Mutations in a nanobody directed at an NlpC/P60 domain-containing protein

The target was an NlpC/P60 domain-containing protein from Hydrogenovibrio.

Target sequence: MLARLPHFGKLSALLALAALQSLWLAGCASTPPKQVGYPIHHTQSYPKLKTNFANTQAVKKKLLREYSQWKQTPYRYGGETKKGIDCSAFVQTTFKQQFGLILPRTTKQQVTAGHYVPMSKLQPGDVVFFNIGLGVFNSGHHNGIYLGNHHFMHASSSEGVTISSLDNDFWRRHYWTARRIGTSLAQKP

Starting nanobody, numbered sequentially along the chain: QVQLQESGGGLVQAGGSLRLSCAASGSIFKLNRMDWDRQAPGKQRELVATILSDGFILYADSVKGRFTISRDNAKNTVYLQMNSLKPEDTAVYYCNAGVIGRSGRARSYWGQGTQVTVSS

Predicted starting complex, target first:
């Protein structure tokens, strides 16, 4: 009696522990954990976004205006002005000036913004990222803004602010990922 | 090492047409990008049109529908057909090129410019 009860009780305790573990796992599945990453800070004008990002023609038009203003601005590491700008500062400045969206300053921080976009689903306004260094830890990372038709605008270290092709061997070989930061909500003016 | 020469500028009445040419010469592996920019007196230089080697084309809003950019890859030459010219199109027009060398990276080159004057 007593020896069988402790053995039977241990088996019942193991089943109860397994059920509690399953309840904890099931509870976690209903709400995704907070992702580790740098959050996007929207301006107080978030409901007043200038552009619906589902309207790709309107997005492309704004991007081309920004390119026209910044074209040939020299590249400068840590630069943020017409005297010199780096890749992530150009992305940050473009989103602020054309879309009223405040992005983080660095490429490492920007790669966690918005949501992932596969290369086959790129649309104007998506941010494209490249790994041109030896490591994946911020060294040698580069980015730009997709314009459509496999082209992107960026601050190039050799040309300044310019347009390049994703089909170019260098950029194709170093392609990493893309993020969609803007909203596709119907927020008409 | 790379030289760009613009031609085809001049004086024309409003509503008229001009065709600009930009010929690239020198050590060229691939002419990747050709732009037309313009600078009016007292204004900043602005993009007019872009053409890439794969046929990708962009126009400034102010010229779309009136100007046509094209290229002849065999001659390393870019053209700007300017129709329905307006006095506000008066500027020096510059050719700008992104040239791919043996490194596979593009470098930027500028022409000397050609004057376009549109009389009212």
């Amino acid at each position: 009696m007593l020896a069988r009860l402790p053995h039977f009780g241990k088996l019942s305790a193991l089943l109860a522990l397994a059920a509690l573990q399953s309840l904890w796992l099931a509870g976690c599945a209903s709400t995704p954990p907070k992702q580790v990453g740098y959050p996007i800070h929207h301006t107080q004008s978030y409901p007043k976004l200038k552009t619906n990002f589902a309207n790709t023609q309107a997005v492309k038009k704004k991007l081309l205006r920004e390119y026209s203003q910044w074209k040939q601005t020299p590249y400068r590491y840590g630069g943020e002005t017409k005297k010199g700008i780096d890749c992530s500062a150009f992305v940050q400045t473009t989103f602020k000036q054309q879309f009223g969206l405040i992005l983080p300053r660095t490429t490492k921080q920007q790669v966690t913004a918005g949501h992932y976009v596969p290369m086959s689903k790129l649309q104007p306004g998506d941010v494209v990222f490249f790994n041109i260094g030896l490591g994946v830890f911020n060294s040698g990372h580069h980015n730009g803004i997709y314009l459509g038709n496999h082209h992107f605008m960026h601050a190039s270290s050799s040309e300044g602010v310019t347009i390049s092709s994703l089909d170019n061997d260098f950029w194709r070989r170093h392609y990493w990922t893309a993020r969609r930061i803007g909203t596709s909500l119907a927020q008409k003016p | 090492q790379v030289q760009l020469q613009e031609s085809g500028g001049g004086l024309v009445q409003a509503g008229g047409s001009l065709r600009l040419s930009c010929a690239a010469s020198g050590s060229i592996f691939k002419l990747n990008r050709m732009d037309w920019d313009r600078q009016a007196p007292g204004k900043q230089r602005e993009l007019v049109a872009t053409i890439l080697s794969d046929g990708f084309i962009l126009y400034a809003d102010s010229v779309k529908g009136r100007f046509t950019i094209s290229r002849d890859n065999a001659k390393n030459t870019v053209y700007l057909q300017m129709n329905s010219l307006k006095p506000e199109d008066t500027a020096v027009y510059y050719c700008n090129a992104g040239v791919i060398g043996r490194s596979g990276r593009a470098r930027s080159y500028w022409g000397q410019g050609t004057q376009v004057t549109v009389s009212s």

All structures and binding outcomes came from computer models of the two proteins together and were not measured.

The first step changed the binder's Gly98 to Arg and Ile100 to Leu, both in CDR3. Gly98 had grazed target Glu159, and Ile100 target Asn168. The pair was predicted to boost binding and became the running best. Arg98 formed a salt bridge with Glu159 and a hydrogen bond to the backbone of target Ser158, while Leu100 made no lasting contact. The pose shifted, adding a salt bridge from binder Asp61 to target Lys61. A long, positive side chain reaching Glu159 plausibly helped, although neither mutation was tested alone.

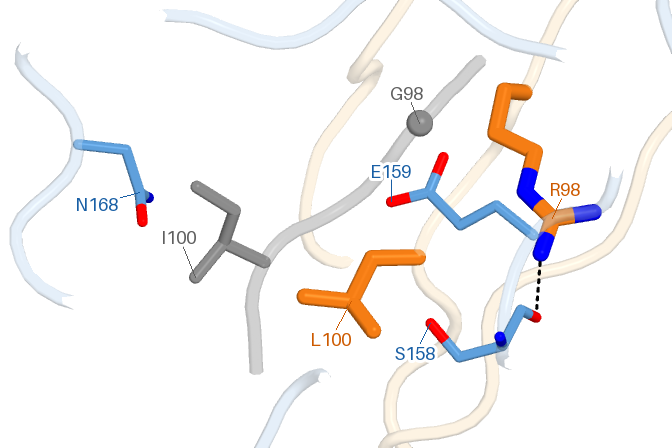
Gly98 to Arg and Ile100 to Leu with target Ser158, Glu159 and Asn168; old side chains are gray, new ones orange and target residues blue. Here and below, any dashes link polar atoms that lie close in one sampled model; the description keeps to bonds found in a majority of the models.

Step 2 combined Phe56 to Val, Leu58 to Arg and Arg98 to Ser. In CDR2, Phe56 had packed against target Asn149, His151 and Ile163, and Leu58 against target Leu64; Arg98 had held Glu159. Predicted affinity was far lower, and no reliable pose emerged. Losing an aromatic ring, a hydrophobic contact and a salt bridge together probably removed too much support.

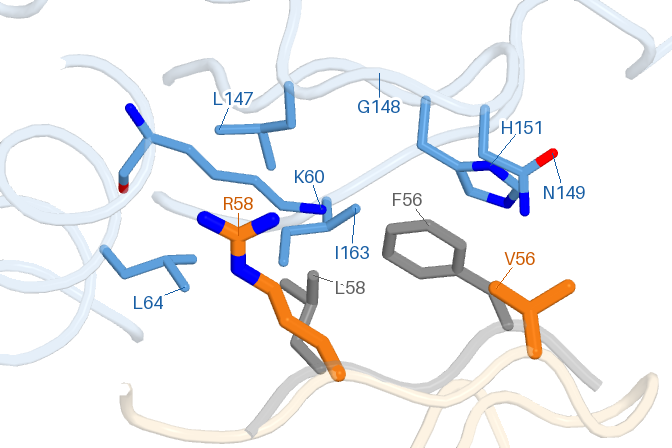
Leu58 to Arg and Phe56 to Val, overlaid on the earlier pose, with target residues including Leu64, His151 and Ile163.

In step 3, Asn32 to Thr in CDR1 accompanied Arg107 to His in CDR3. Neither original residue had steadily touched the target. The mutations were predicted to diminish binding and were dropped. The new side chains also made no steady contact, so local interactions did not explain the result, though the salt bridge to target Lys61 disappeared.

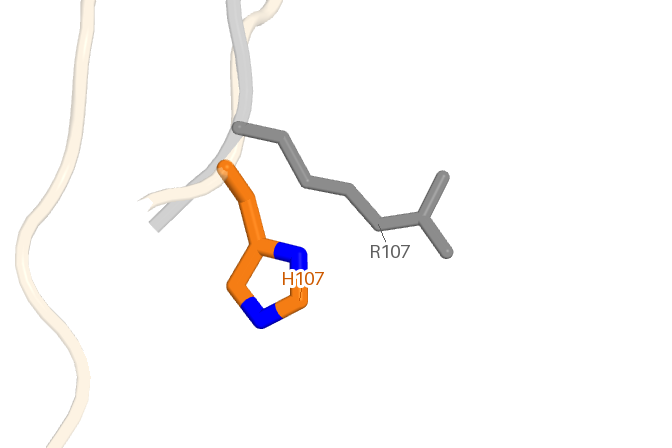
Arg107 to His, with no target residue near enough to draw.

Step 4 introduced Asp54 to Ser and Tyr59 to His in CDR2. Asp54 had hydrogen-bonded to target His151, whereas Tyr59 had only brushed target Leu64. Predicted affinity fell sharply, and the binder could not be placed with confidence. The shorter, uncharged serine may have been a poor partner for His151.

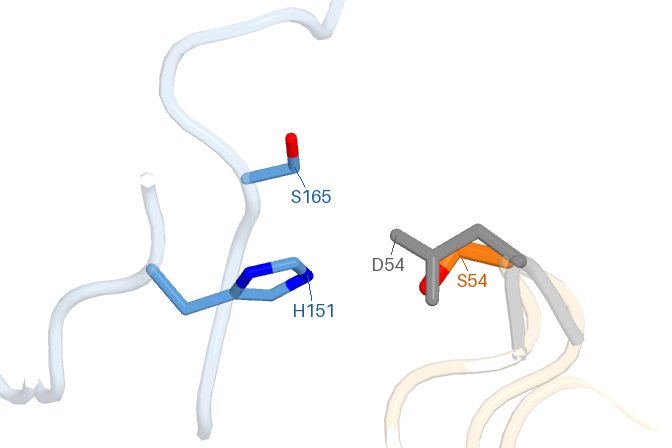
Asp54 to Ser, overlaid on the earlier pose, with target His151 and Ser165.

Step 5 changed Phe56 to Met, Tyr59 to Arg and Asn96 to Arg. Phe56 had covered the His151 patch, Tyr59 had skimmed Leu64, and Asn96 in CDR3 had hydrogen-bonded to target Lys71 and Gln72. The combination was predicted to diminish binding greatly and gave no dependable pose. Methionine lacks phenylalanine's flat face, and Arg96 would bring positive charge near Lys71; either could have contributed.

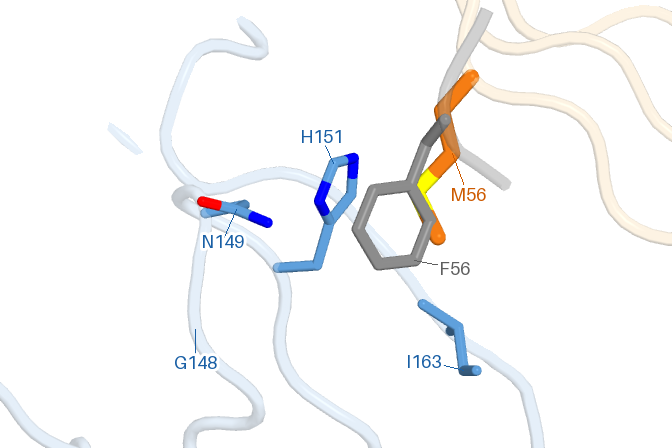
Phe56 to Met with target Gly148, Asn149, His151 and Ile163.

The sixth step comprised Asp54 to Arg, Arg98 to His and Ser108 to His. The original residues had made polar contacts with target His151, Glu159 and Gln72, respectively. Predicted affinity was lower. In a shifted pose, Arg54 and His108 had no stable partners, and His98 lay against Glu159 without a salt bridge. The combined loss of polar contacts was the likely cause.

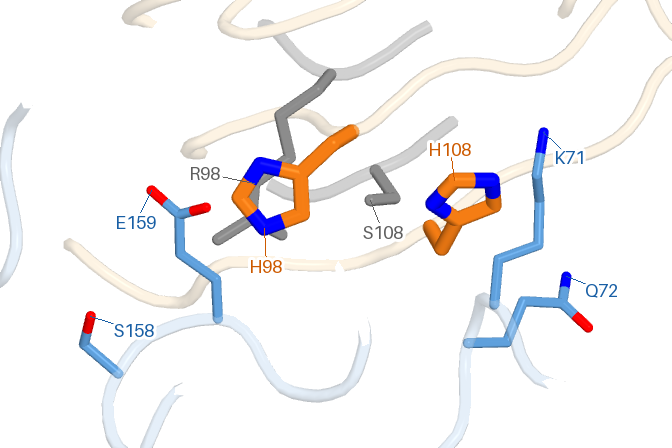
Arg98 to His and Ser108 to His with target Lys71, Gln72, Ser158 and Glu159.

Step 7 brought together Leu58 to Glu, Tyr59 to Leu and Arg98 to His. The first two positions had contacted target Leu64, Tyr59 only lightly, and Arg98 had paired with Glu159. A large drop in affinity was predicted, with no credible pose. Mostly neutral histidine may again have failed to replace arginine, but the CDR2 mutations could not be excluded.

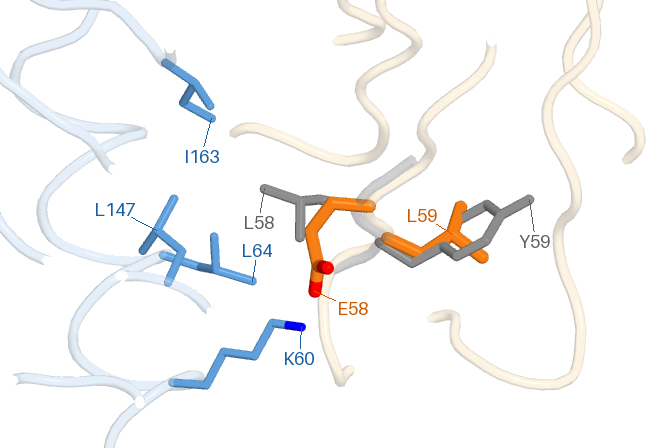
Leu58 to Glu and Tyr59 to Leu, overlaid on the earlier pose, with target Lys60, Leu64, Leu147 and Ile163.

In step 8, Asp54 to Gly, Asn96 to Gly and Arg98 to Leu replaced partners of target His151, of Lys71 and Gln72, and of Ser158 and Glu159, respectively. This set was predicted to diminish binding severely, and its placement was uncertain. None of the new residues offered side-chain hydrogen bonds, which probably weakened three attachment points at once.

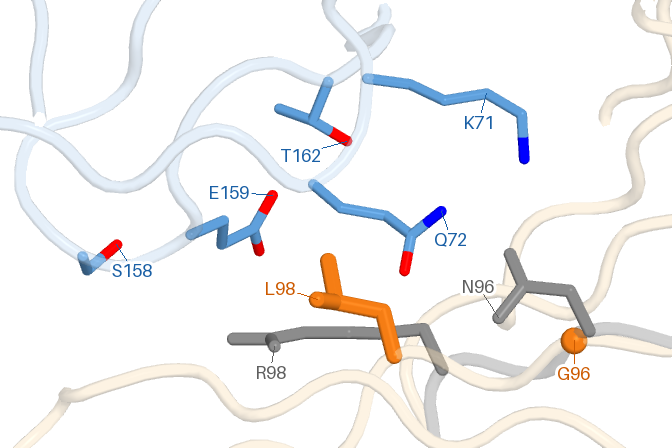
Arg98 to Leu and Asn96 to Gly with target Lys71, Gln72, Ser158, Glu159 and Thr162.

Step 9 made the mutations Asn32 to Thr, Arg33 to Ser and Ser103 to Ala. Of the original residues, only Arg33 had a steady contact, a hydrogen bond to target Thr162. Predicted affinity was much higher, and this design became the running best. Thr32 grazed Glu159, while Ser33 and Ala103 had no regular partners. The pose moved, and Arg98 gained hydrogen bonds to Thr162 and the backbone of target Val161. Shrinking residue 33 may have made room for Arg98, although its effect was not isolated.

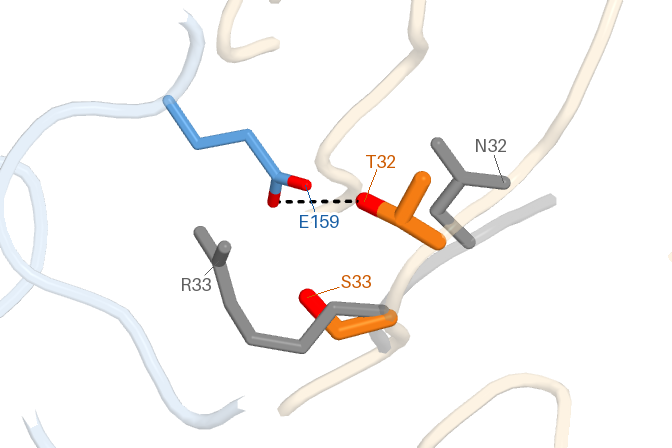
Arg33 to Ser and Asn32 to Thr with target Glu159, the old binder overlaid on the new pose.

Step 10 paired Leu58 to Glu with Arg107 to Ile. Leu58 had rested on target Leu64, and Arg107 had lacked a steady partner. Predicted affinity was essentially unchanged, so the running best stayed. Glu58 kept the Leu64 contact and formed a salt bridge with target Lys60; Ile107 brushed target Cys28 and Ala29. The new ion pair may only have offset the cost of partly burying a charge. Glu58 alone thus seemed unlikely to explain step 7.

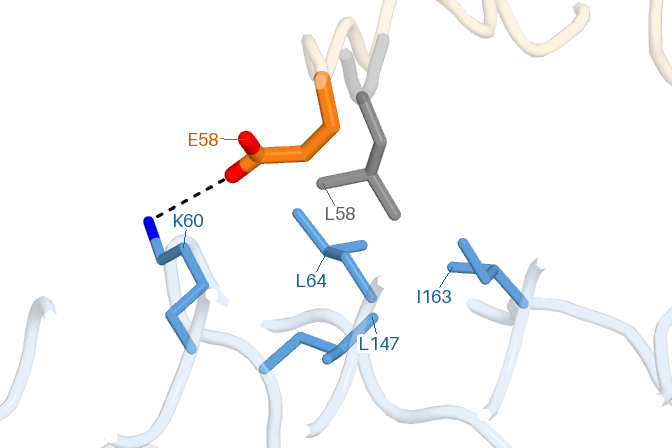
Leu58 to Glu with target Lys60, Leu64, Leu147 and Ile163.

Step 11 changed Leu52 to Ser and Ser108 to Glu. Leu52 in CDR2 had packed against target Ile163, and Ser108 had hydrogen-bonded to target Gln72. The pair was predicted to diminish binding substantially, leaving no trustworthy pose. Serine probably gave Ile163 too little hydrophobic cover, and a larger, charged residue may have fitted poorly beside Gln72.

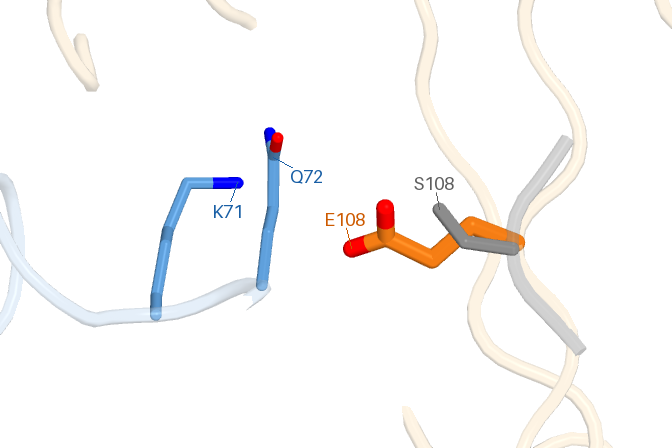
Ser108 to Glu with target Lys71 and Gln72.

In step 12, Leu58 to Thr was combined with Arg105 to Asn. Leu58 had contacted target Leu64, and Arg105 had hydrogen-bonded to the backbone of target Ser157. The result was lower predicted affinity. Thr58 still met Leu64 in a shifted pose, but Asn105 merely grazed target Ser158. Both replacements were shorter, so reduced reach was a plausible explanation.

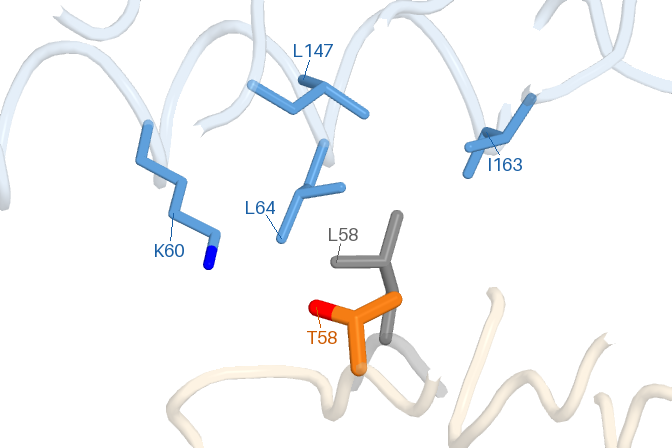
Leu58 to Thr with target Lys60, Leu64, Leu147 and Ile163.

Step 13 introduced Asn96 to Tyr and Arg98 to Leu. Asn96 had bonded to target Lys71 and Gln72, and Arg98 to target Glu159, Val161 and Thr162. Binding was predicted to stay about level, and the mutations were not kept. Tyr96 packed against Lys71 and Gln72 and hydrogen-bonded to the Gln72 backbone, while Leu98 retained only packing against Glu159. The shifted pose added hydrogen bonds from binder Asp35 and Arg45 to target Tyr67, Ser68 and Gln69. These gains may have compensated for Arg98, which was evidently replaceable in this setting.

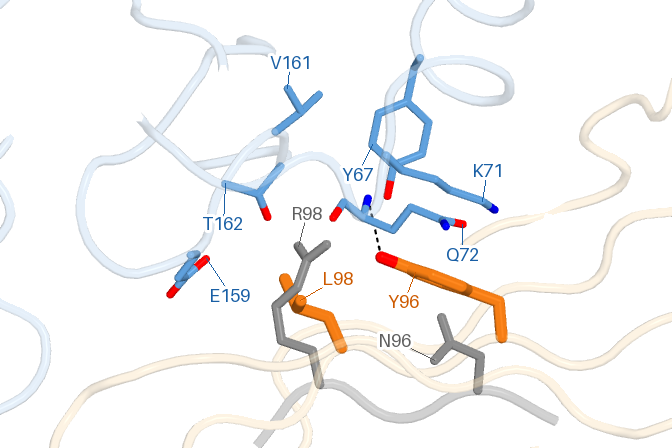
Arg98 to Leu and Asn96 to Tyr with target residues including Lys71, Gln72, Glu159 and Thr162.

Step 14 consisted of Ser33 to Lys, Gly101 to Asp and Arg107 to His, all at positions without steady target contacts. Predicted affinity was far lower. Only Lys33 reached the target, lightly touching Tyr67, Gln72 and Thr162. The pose changed, and binder Asn96, Arg98 and Ala106 each lost a hydrogen bond. A long, positive residue at 33 may have crowded the interface, consistent with step 9, though His107 had also accompanied the predicted decline in step 3.

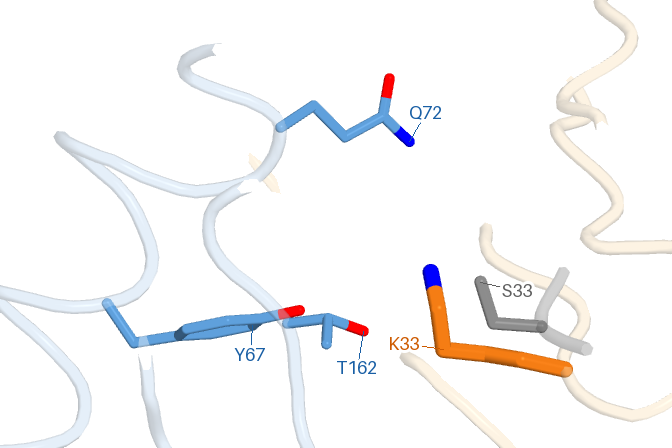
Ser33 to Lys with target Tyr67, Gln72 and Thr162.

Step 15 changed Leu58 to Arg, Asn96 to Leu and Tyr109 to Phe. Leu58 had packed against target Leu64, Asn96 had bonded to target Lys71 and Gln72, and Tyr109 had no steady partner. The mutations were predicted to diminish binding strongly, and no convincing pose was found. Arg58 may have been repelled by target Lys60, and leucine, unlike asparagine or tyrosine, offered no side-chain hydrogen bond at 96.

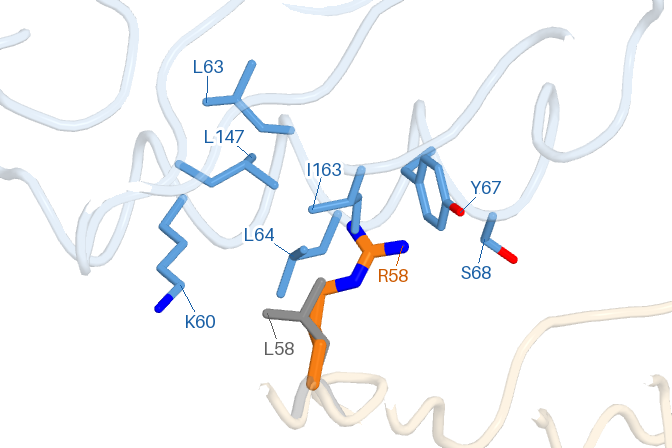
Leu58 to Arg, overlaid on the earlier pose, with target residues including Lys60, Leu64 and Ile163.

In step 16, Thr32 to Asp was paired with Tyr109 to Asp. Thr32 had just reached target Glu159, while Tyr109 had made no lasting contact. Predicted affinity was lower. Asp32 placed a negative charge near Glu159, and Asp109 found no partner. Repulsion may have driven the accompanying shift in pose, which broke hydrogen bonds from binder Asn96 to target Lys71 and from binder Ala106 to target Ser158.

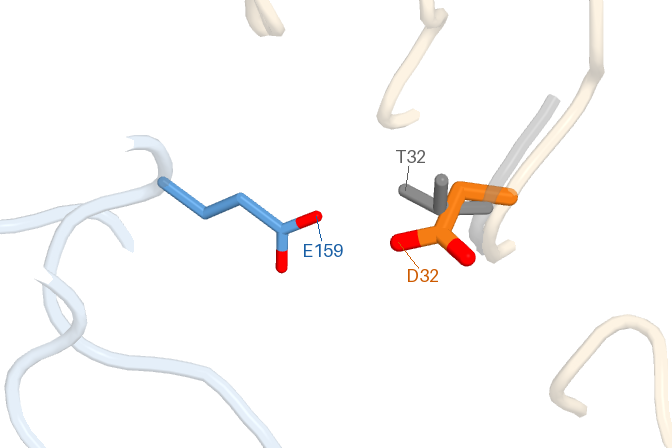
Thr32 to Asp with target Glu159.

Step 17 combined Tyr59 to His with Ser108 to Asn. Tyr59 had skimmed target Leu64, and Ser108 had packed against and hydrogen-bonded to target Gln72. The pair was predicted to boost binding and became the running best. His59 still only brushed Leu64. Asn108 kept the packing but lost the hydrogen bond, and in the adjusted pose binder Trp110 both packed against and bonded to Gln72. Engaging Trp110 may have explained the gain. The tolerance of His59 also pointed to Asp54 to Ser as the likelier problem in step 4.

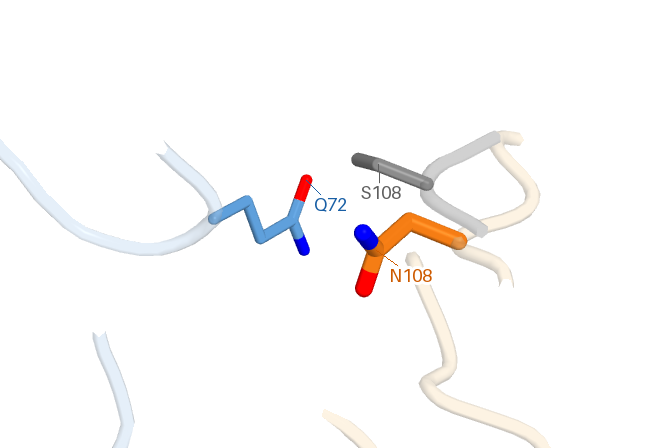
Ser108 to Asn with target Gln72.

The best design overall carried the mutations from steps 1, 9 and 17: Asn32 to Thr, Arg33 to Ser, Tyr59 to His, Gly98 to Arg, Ile100 to Leu, Ser103 to Ala and Ser108 to Asn. Its predicted affinity was much higher than that of the starting design, and its interface was modeled with confidence.

Final sequence: QVQLQESGGGLVQAGGSLRLSCAASGSIFKLTSMDWDRQAPGKQRELVATILSDGFILHADSVKGRFTISRDNAKNTVYLQMNSLKPEDTAVYYCNARVLGRAGRARNYWGQGTQVTVSS

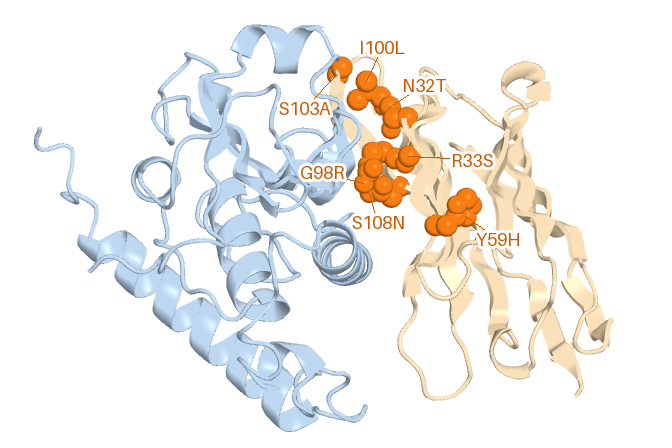
The final complex, with the target pale blue, the binder pale orange and mutated side chains as orange spheres.

The predictions favored a binder that met target Lys71 with acidic Asp35 and Asp37, and target Lys61 with Asp61, while Leu47 covered target Tyr67 and Ser68; these binder residues were never varied. Target Gln72 was best served by a hydrogen-bonding residue at 96, either Asn or Tyr, together with Asn108 and Trp110. In CDR2, the favored set was hydrophobic Leu52 and aromatic Phe56 against target Ile163, Asp54 bonded to target His151, and Leu or Glu at 58 against target Leu64. Target Glu159 and Thr162 suited the long, positive Arg98, alongside a small residue at 33. The predictions argued against positive charge at 33, 58 or 96, an acid at 32 near Glu159, and giving up the side chains at 52, 54 or 56, although each of these inferences rested on mutations made in combination.